# Substitutions in a nanobody against a Bordetella DUF6314 protein

Target, a DUF6314 domain-containing protein from Bordetella (possibly one domain of it): MGVSQLLDQFEGHWQLSRSIEQEHATMRGNATFSRIENDVLLYHEEGVLRLHNGHTVRCTRRYKFLAQGESLVILFNDGPDEGKTFVELAFSGEITGVLTAADKHYCGKDIYSVVYRLSLPDAYETDVCVSGPNKDYRAVTRYTRG

Starting nanobody: EVQLVESGGGVVQPGRSLRLSCAASGFTIIDHDMHWVRQAPGKGLEWIGNILDPLMRAYNPSLKSLVTISRDDSTNTLYLQMNSLRAEDTAIYYCARGNLFTGTFEYWGKGTLVTVSS

Structure prediction before any mutation:
Amino acid sequence: MGVSQLLDQFEGHWQLSRSIEQEHATMRGNATFSRIENDVLLYHEEGVLRLHNGHTVRCTRRYKFLAQGESLVILFNDGPDEGKTFVELAFSGEITGVLTAADKHYCGKDIYSVVYRLSLPDAYETDVCVSGPNKDYRAVTRYTRG
Amino acid sequence: EVQLVESGGGVVQPGRSLRLSCAASGFTIIDHDMHWVRQAPGKGLEWIGNILDPLMRAYNPSLKSLVTISRDDSTNTLYLQMNSLRAEDTAIYYCARGNLFTGTFEYWGKGTLVTVSS
């Protein structure tokens, strides 16, 4: 399955559940992949994060997913880093039915270790670890069709 | 020395827009969880939102006015864009360095006053 075919399997609507482990915070929300070119999807998530003390906040995030050569390239599509590369992922097909890719993103003094585990078209998971002088958290997000 | 200096406040008519700035020194804002908080006359502090890249932009779900938080790393400045302002948005606006998850804010600016009136 080529990277362009992966975009076809991401396209559409997803429910998401995210856990930020060390902070005991959980998010539930929705994500949508909208196609704007054969090789480009726009990603938009929105949801409610419940903090450990019971307070809730609304969270949003936007990316652009590009099929580029044999890689899936994810760009920031919001805020000051809009247009910059977040990660570049080359998926391995060693395990039938589950594709995995990982990359690192360096931002200031922080290191972001990103893993995507795909069970497309029905589900996928992301695992993002952030480590730096003033940041230390892990966010695991599970996506299912919605 | 950590300093946060807000600017851009003033008197504005309802329905208009305003952009507040927060110049940071003594640290690099991209490395931290940065927040906007406001205090209306005679009221307690009301959290507006934060920017904690790349993880999240989070906003107080009770806010009725449209707000957007952004930053400019080249000037080490945090911004609050407020649109469709209403009289209840009259407040002193503070930027703060803190932690959304623990609800703690260790450094604050002096604040900038926004008055929304006809």

The site lay mostly on the target's strands and adjoining loops. The binder's CDR2 met the aromatic target residues F76, F86, Y112 and Y137, approached the charged R61, D78 and D81, and paired backbone to backbone with the strand carrying R58 and T60. CDR1 reached target C107, K109, N134 and K135, while CDR3 covered a patch around target I20 and L51.

All structures and binding effects here came from computation rather than measurement. Each trial was built on and compared with the best design so far, called the reference. Residues are numbered sequentially along each chain, not by an antibody scheme.

## Trial 1: T28A/H32Y

T28A/H32Y, both in CDR1, left the prediction essentially unchanged. Neither threonine nor alanine at binder position 28 made lasting contact with the target. Tyrosine at 32 hydrogen-bonded to and rested against target N134, just as histidine had. Neither substitution was kept.

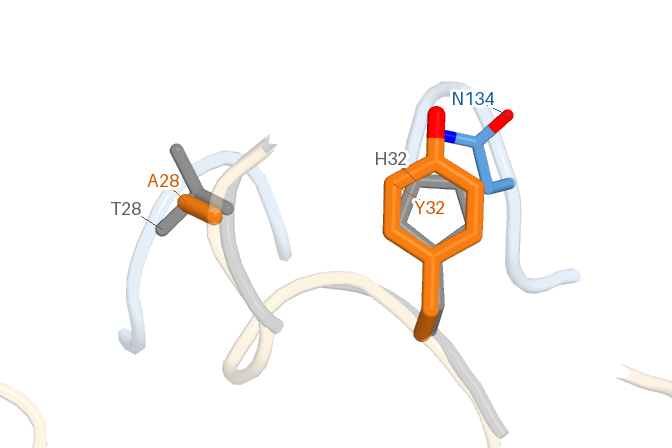
T28A/H32Y and target N134, with old side chains in gray, new ones in orange and target residues in blue. These views use one predicted model apiece and draw its polar contacts as dashes; the discussion ignores those that don't recur across predictions.

## Trial 2: I30L/M56L

With I30L in CDR1 and M56L in CDR2, the modelled interface improved, and this design became the reference. Binder L30 preserved the packing against target C107 and the backbone hydrogen bond to K135. Binder L56 only grazed target L49 and C59, whereas methionine had packed against L49. Binder D31 also let go of target K109, and binder R57 lost its backbone pairing with target T60. These contacts did not explain the gain, and neither substitution was tested alone.

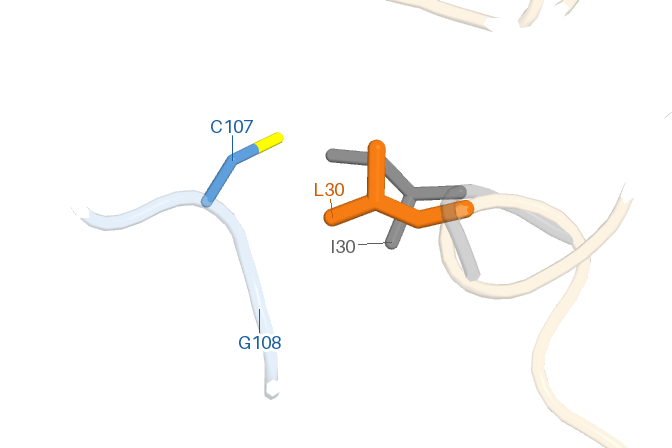
I30L with target C107 and G108.

## Trial 3: Y59W/L100W

Y59W/L100W, in CDR2 and CDR3, came out far behind in the prediction and was discarded. In the reference, binder Y59 paired with the backbone of target R58, and binder L100 lay against target L51. The variant could not be placed reliably on the target. The tryptophans may have been too bulky, though either could have been responsible.

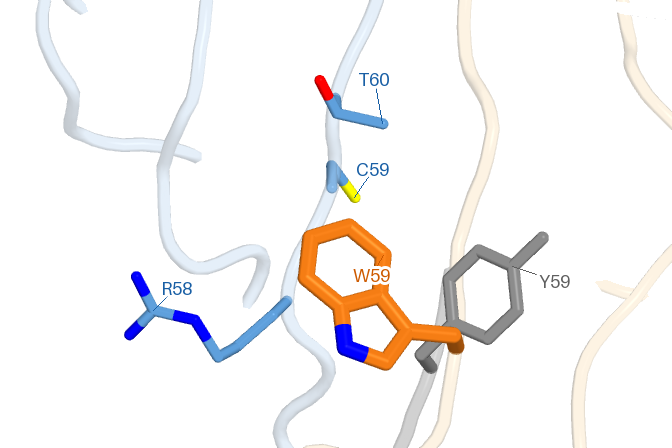
Y59W with target R58, C59 and T60.

## Trial 4: H32Y/L56F

The predicted effect of H32Y/L56F was negative, so the reference stood. Binder Y32 maintained the contacts with target N134, and F56 packed against target I20, L49 and C59, where leucine had made only glancing contact. However, binder L52 came away from target K135, and binder D53 lost its backbone hydrogen bonds to target Y112 and K135. The larger ring may have gained its packing by displacing the rest of CDR2.

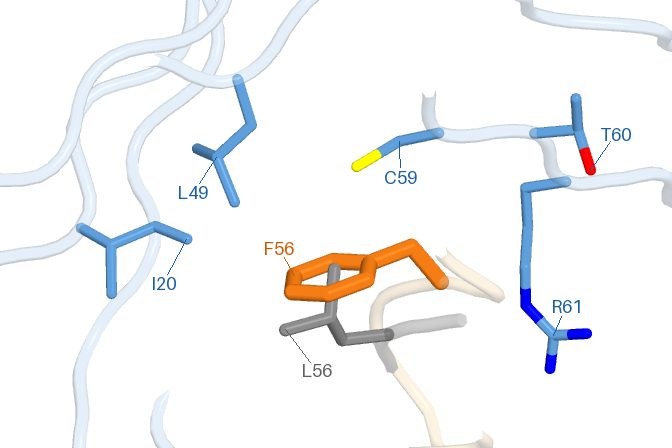
L56F with target I20, L49, C59, T60 and R61.

## Trial 5: L30F/A58Y

The variant carrying L30F in CDR1 and A58Y in CDR2 was expected to be a much weaker binder and was dropped. Binder L30 had rested on target C107, and binder A58 on target V57. With aromatic rings at both positions, no dependable binding arrangement emerged. Crowding was plausible, but this trial could not locate it.

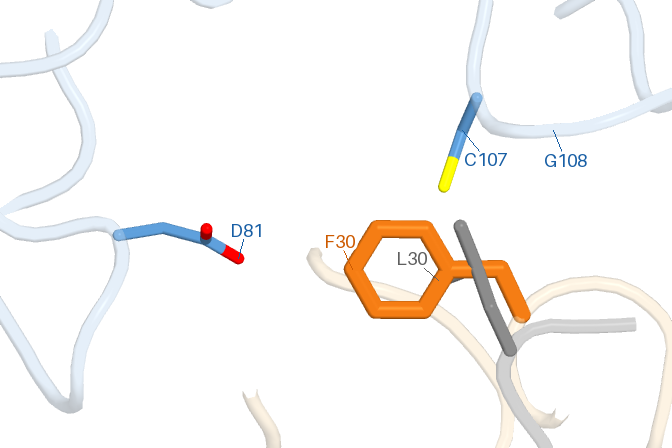
L30F with target D81, C107 and G108.

## Trial 6: L55V/R57K

The modelled interface deteriorated sharply with the CDR2 pair L55V/R57K, which was not kept. Binder L55 had packed against target Y137, while binder R57 sat near the like charge of target R61. The variant's position was too uncertain to assign contacts. Both changes look conservative, but valine is shorter than leucine and branches nearer the backbone, and lysine offers fewer hydrogen bond donors than arginine.

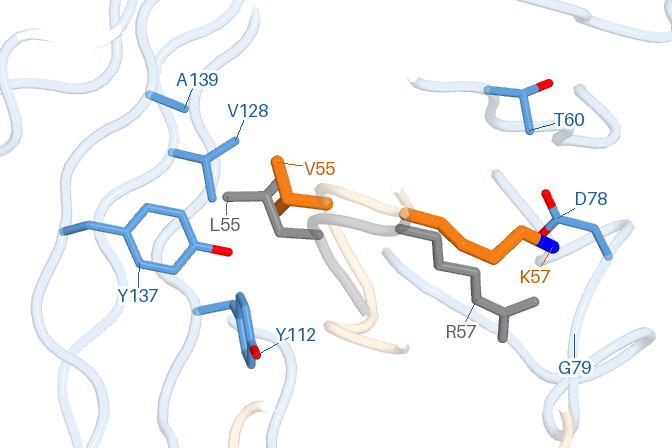
L55V/R57K with target T60, D78, G79, Y112, V128, Y137 and A139.

## Trial 7: H32Y

On its own, H32Y came out about level in the prediction, and histidine stayed. Either polar ring could hydrogen-bond to and pack against target N134. This neutral result suggested that L56F had caused the setback in trial 4.

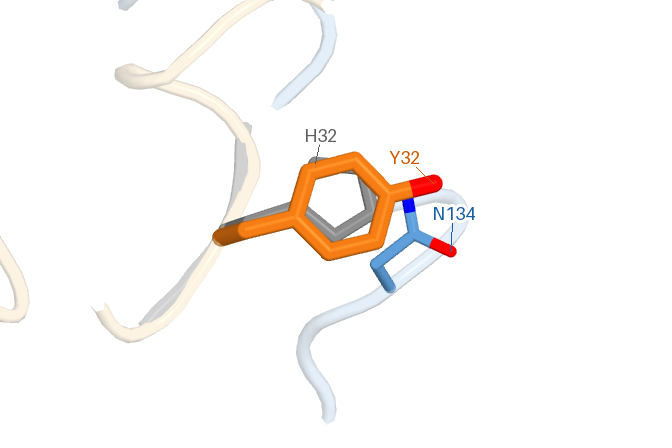
H32Y with target N134.

## Trial 8: I51L/L55N

I51L/L55N, both in CDR2, had a strongly negative predicted effect and was set aside. In the reference, binder I51 had no persistent target contact, and binder L55 lay against target Y137. The variant found no trustworthy placement. Together with trial 6, this hinted that position 55 needed leucine's nonpolar reach, although each trial included another substitution.

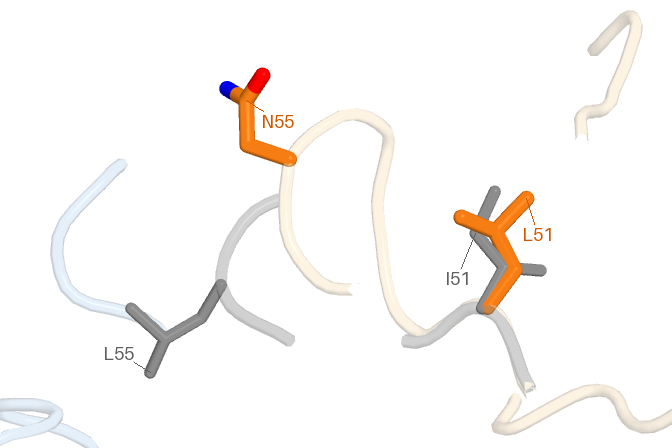
I51L/L55N, with the old binder overlaid on the new pose and no target residue near enough to draw.

## Trial 9: D31E/Y59F

D31E/Y59F, in CDR1 and CDR2, came out ahead in the prediction, and both substitutions were carried forward. Binder D31 had sat near the like charge of target D110, whereas E31 packed against target K109 and hydrogen-bonded to its backbone. Glutamate's extra methylene may have let the carboxylate reach a better partner. Binder F59 kept the backbone pairing with target R58, which needs no side-chain hydroxyl, and added packing against it. Nearby, binder P54 traded target F76 for V130, binder L55 reached target I20, and binder R57 paired with target T60 again.

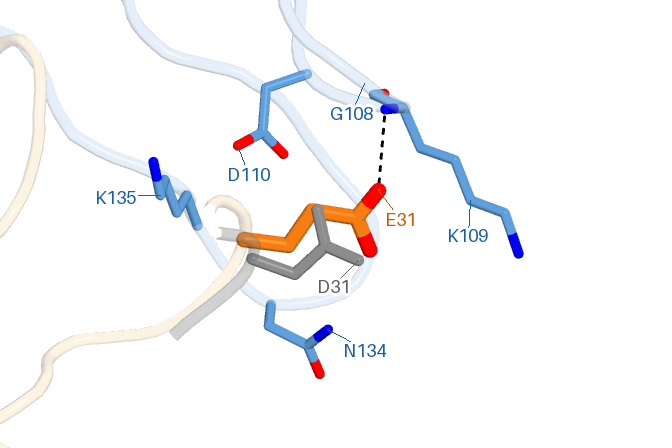
D31E with target G108, K109, D110, N134 and K135.

## Trial 10: E31D/A58F

With E31D/A58F, the design was expected to be a far weaker binder, and the reference was retained. Binder D31 still touched target K109 but lost the hydrogen bond and again lay near target D110. Binder F58 spread across target L49, V57 and C59, where alanine had met only V57. The salt bridge from binder D53 to target R61 disappeared. This pair alone could not show which substitution was costly.

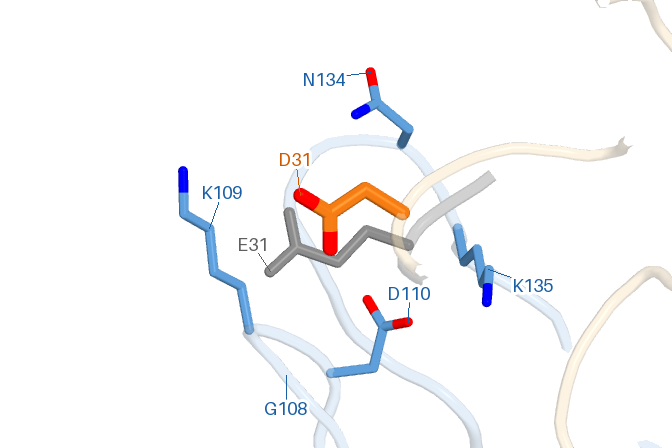
E31D with target G108, K109, D110, N134 and K135.

## Trial 11: E31D

E31D alone fell far behind in the prediction, so glutamate stayed. Aspartate kept the hydrogen bond to the backbone of target K109 but no longer packed against that residue. In CDR2, binder D53 lost its salt bridge to target R61, and binder P54 and L55 changed packing partners. Side-chain length therefore mattered at constant charge, perhaps by influencing how the neighbouring loop settled. This reversion could have accounted for trial 10 without any harm from A58F.

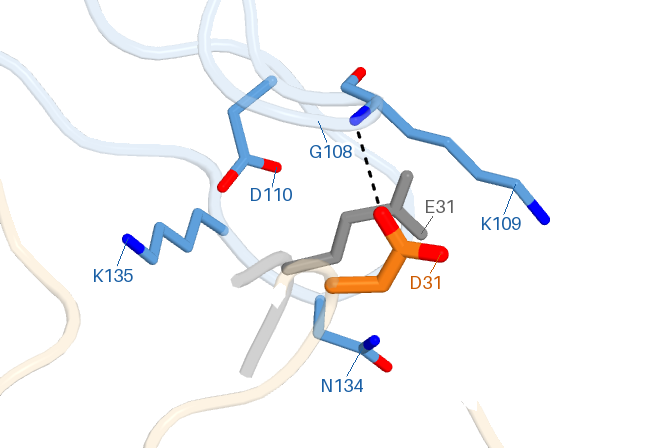
E31D beside target G108, K109, D110, N134 and K135.

## Trial 12: P54S

The predicted effect of P54S, in CDR2, was positive, and it joined the reference. Proline had packed against target F86, Y112 and V130. Serine instead lay against target F76, P80 and D81, hydrogen-bonding to both the side chain and the backbone of D81. Unlike proline, serine can donate hydrogen bonds and leaves the backbone flexible, which probably suited this acidic loop.

Binder D53 gained packing and a hydrogen bond with target Y112, and binder L52 gained a backbone hydrogen bond to target K135. The gains apparently outweighed the loss of binder E31's contacts with target K109 and of binder D53's salt bridge.

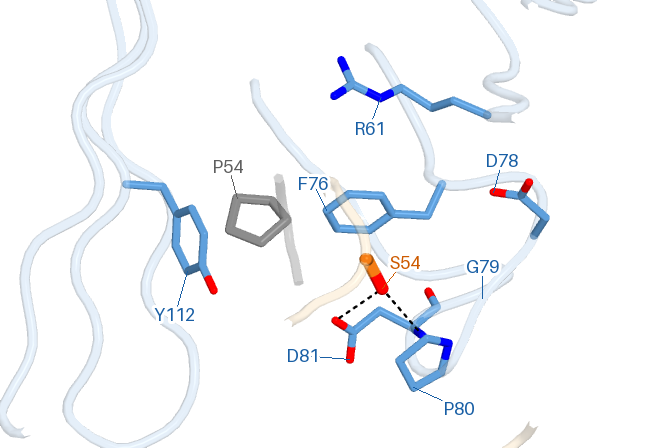
P54S with target R61, F76, D78, G79, P80, D81 and Y112.

## Trial 13: I51W/F59Y

I51W/F59Y made the modelled interface deteriorate greatly and was rejected. Binder W51 extended from isoleucine's partner, target P80, onto D78 and G79. Binder Y59 kept its backbone pairing and added a hydrogen bond to target E46 and packing along R58, C59 and T60. Yet binder L52 lost its hold on target K135 and Y137. New contacts at the ends of CDR2 may have come at the expense of more valuable ones within it.

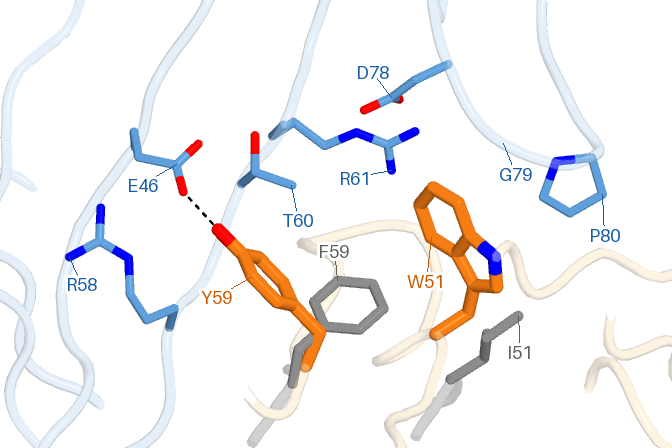
I51W/F59Y with target E46, R58, T60, R61, D78, G79 and P80.

## Trial 14: S54W

S54W was expected to give a much weaker binder, and serine was kept. Tryptophan packed among target F76, F86, Y112 and V128 but gave up the hydrogen bonds to D81. Binder L55 lost target R61 and Y63, and binder L56 lost target Y137. The large ring probably competed for space that its leucine neighbours had used well.

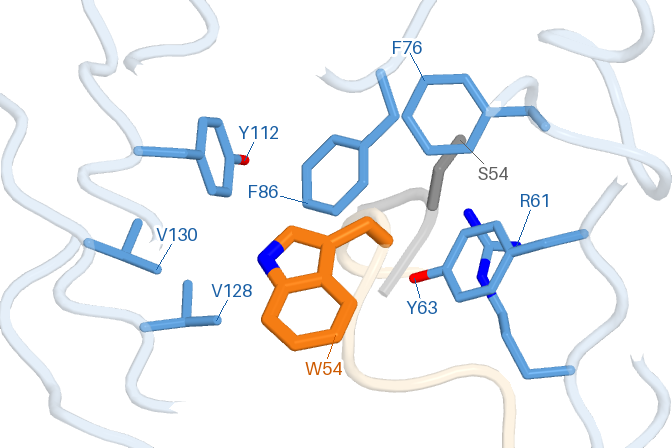
S54W with target R61, Y63, F76, F86, Y112, V128 and V130.

## Trial 15: A58Y

By itself, A58Y had a large negative predicted effect and was not adopted. Tyrosine added target L49 and C59 to alanine's contact with V57. Meanwhile, binder S54 lost its packing against target D81 and its hydrogen bond to that residue's backbone, and binder L55 stopped packing against target R61. Bulk at 58 seemed to shift the loop, which may also have contributed in trials 5 and 10.

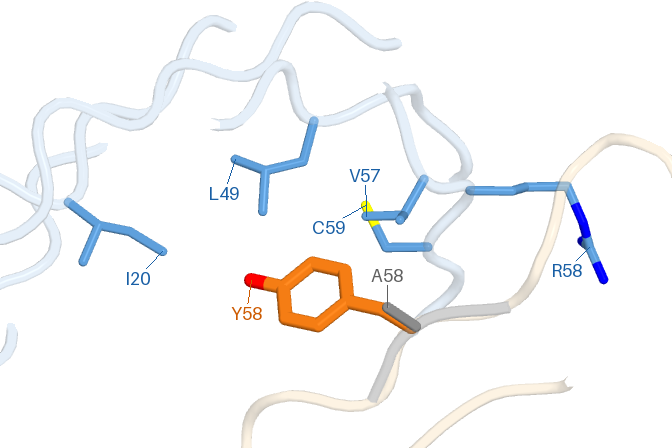
A58Y with target I20, L49, V57, R58 and C59.

## Trial 16: S54P/A58S

S54P/A58S came out behind in the prediction, leaving the reference in place. Proline returned to target Y112 and V130 and abandoned the hydrogen bonds to D81, while binder L52 and D53 lost the contacts gained in trial 12. Binder S58 touched target C59 as well as V57. Undoing P54S was the likelier cause, but the effect of A58S was not isolated.

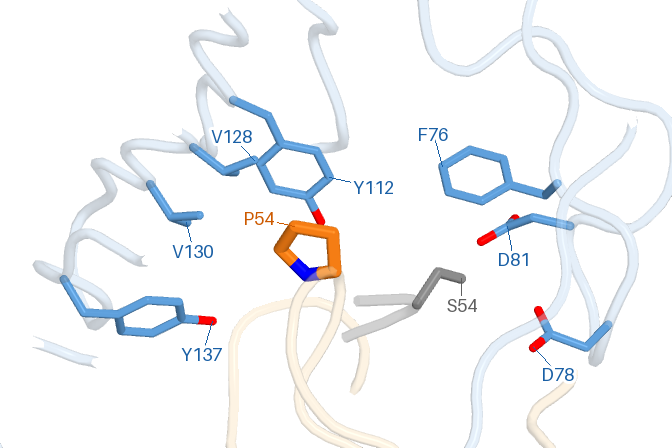
S54P with target F76, D78, D81, Y112, V128, V130 and Y137.

## The resulting design: I30L/D31E/P54S/M56L/Y59F

The best design was the reference established in trial 12. It came out far ahead of the starting nanobody in the prediction, with a confidently modelled interface.

Final nanobody: EVQLVESGGGVVQPGRSLRLSCAASGFTILEHDMHWVRQAPGKGLEWIGNILDSLLRAFNPSLKSLVTISRDDSTNTLYLQMNSLRAEDTAIYYCARGNLFTGTFEYWGKGTLVTVSS

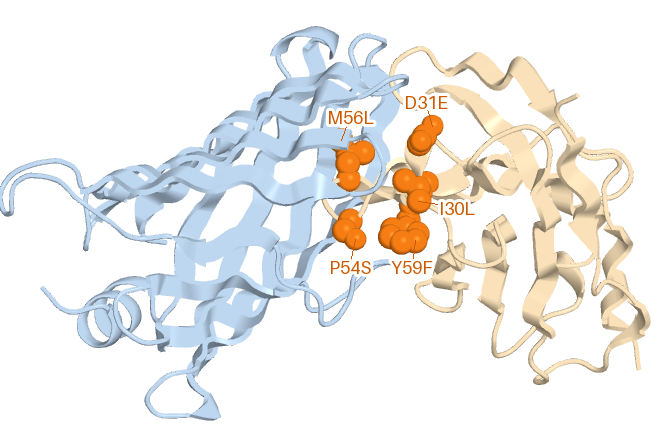
The whole final complex, with the target in pale blue, the binder in pale orange and side chains that differ from the start as orange spheres.

## What this target wants from a binder

The predictions favored an interface carried by CDR2. Small, polar S54 hydrogen-bonded to target D81, and binder D53 to target Y112 and Y137. Leucines at binder positions 52, 55 and 56 covered the target's aromatic surface, with L55 against Y63, F86 and Y112. Binder R57 formed a salt bridge with target D78, compact A58 fitted against target V57, and F59 paired with the backbone of target R58.

In CDR1, the predictions favored glutamate over aspartate at 31, although its direct contacts did not persist after P54S. An aliphatic residue at 30 covered target C107, and histidine and tyrosine served about equally at 32. Hydrophobic L100 and F101 in CDR3 covered the patch around target L51 and I20.

The predictions most clearly disfavored tryptophan at binder position 54, tyrosine at 58 and aspartate at 31, and proline at 54 trailed serine. Replacing L55, or enlarging positions 30, 51, 56, 59 or 100, also fared poorly, though only in paired substitutions. Larger side chains repeatedly gained local contacts while their neighbours lost theirs, so the predictions favored residues that let the whole CDR2 loop stay seated.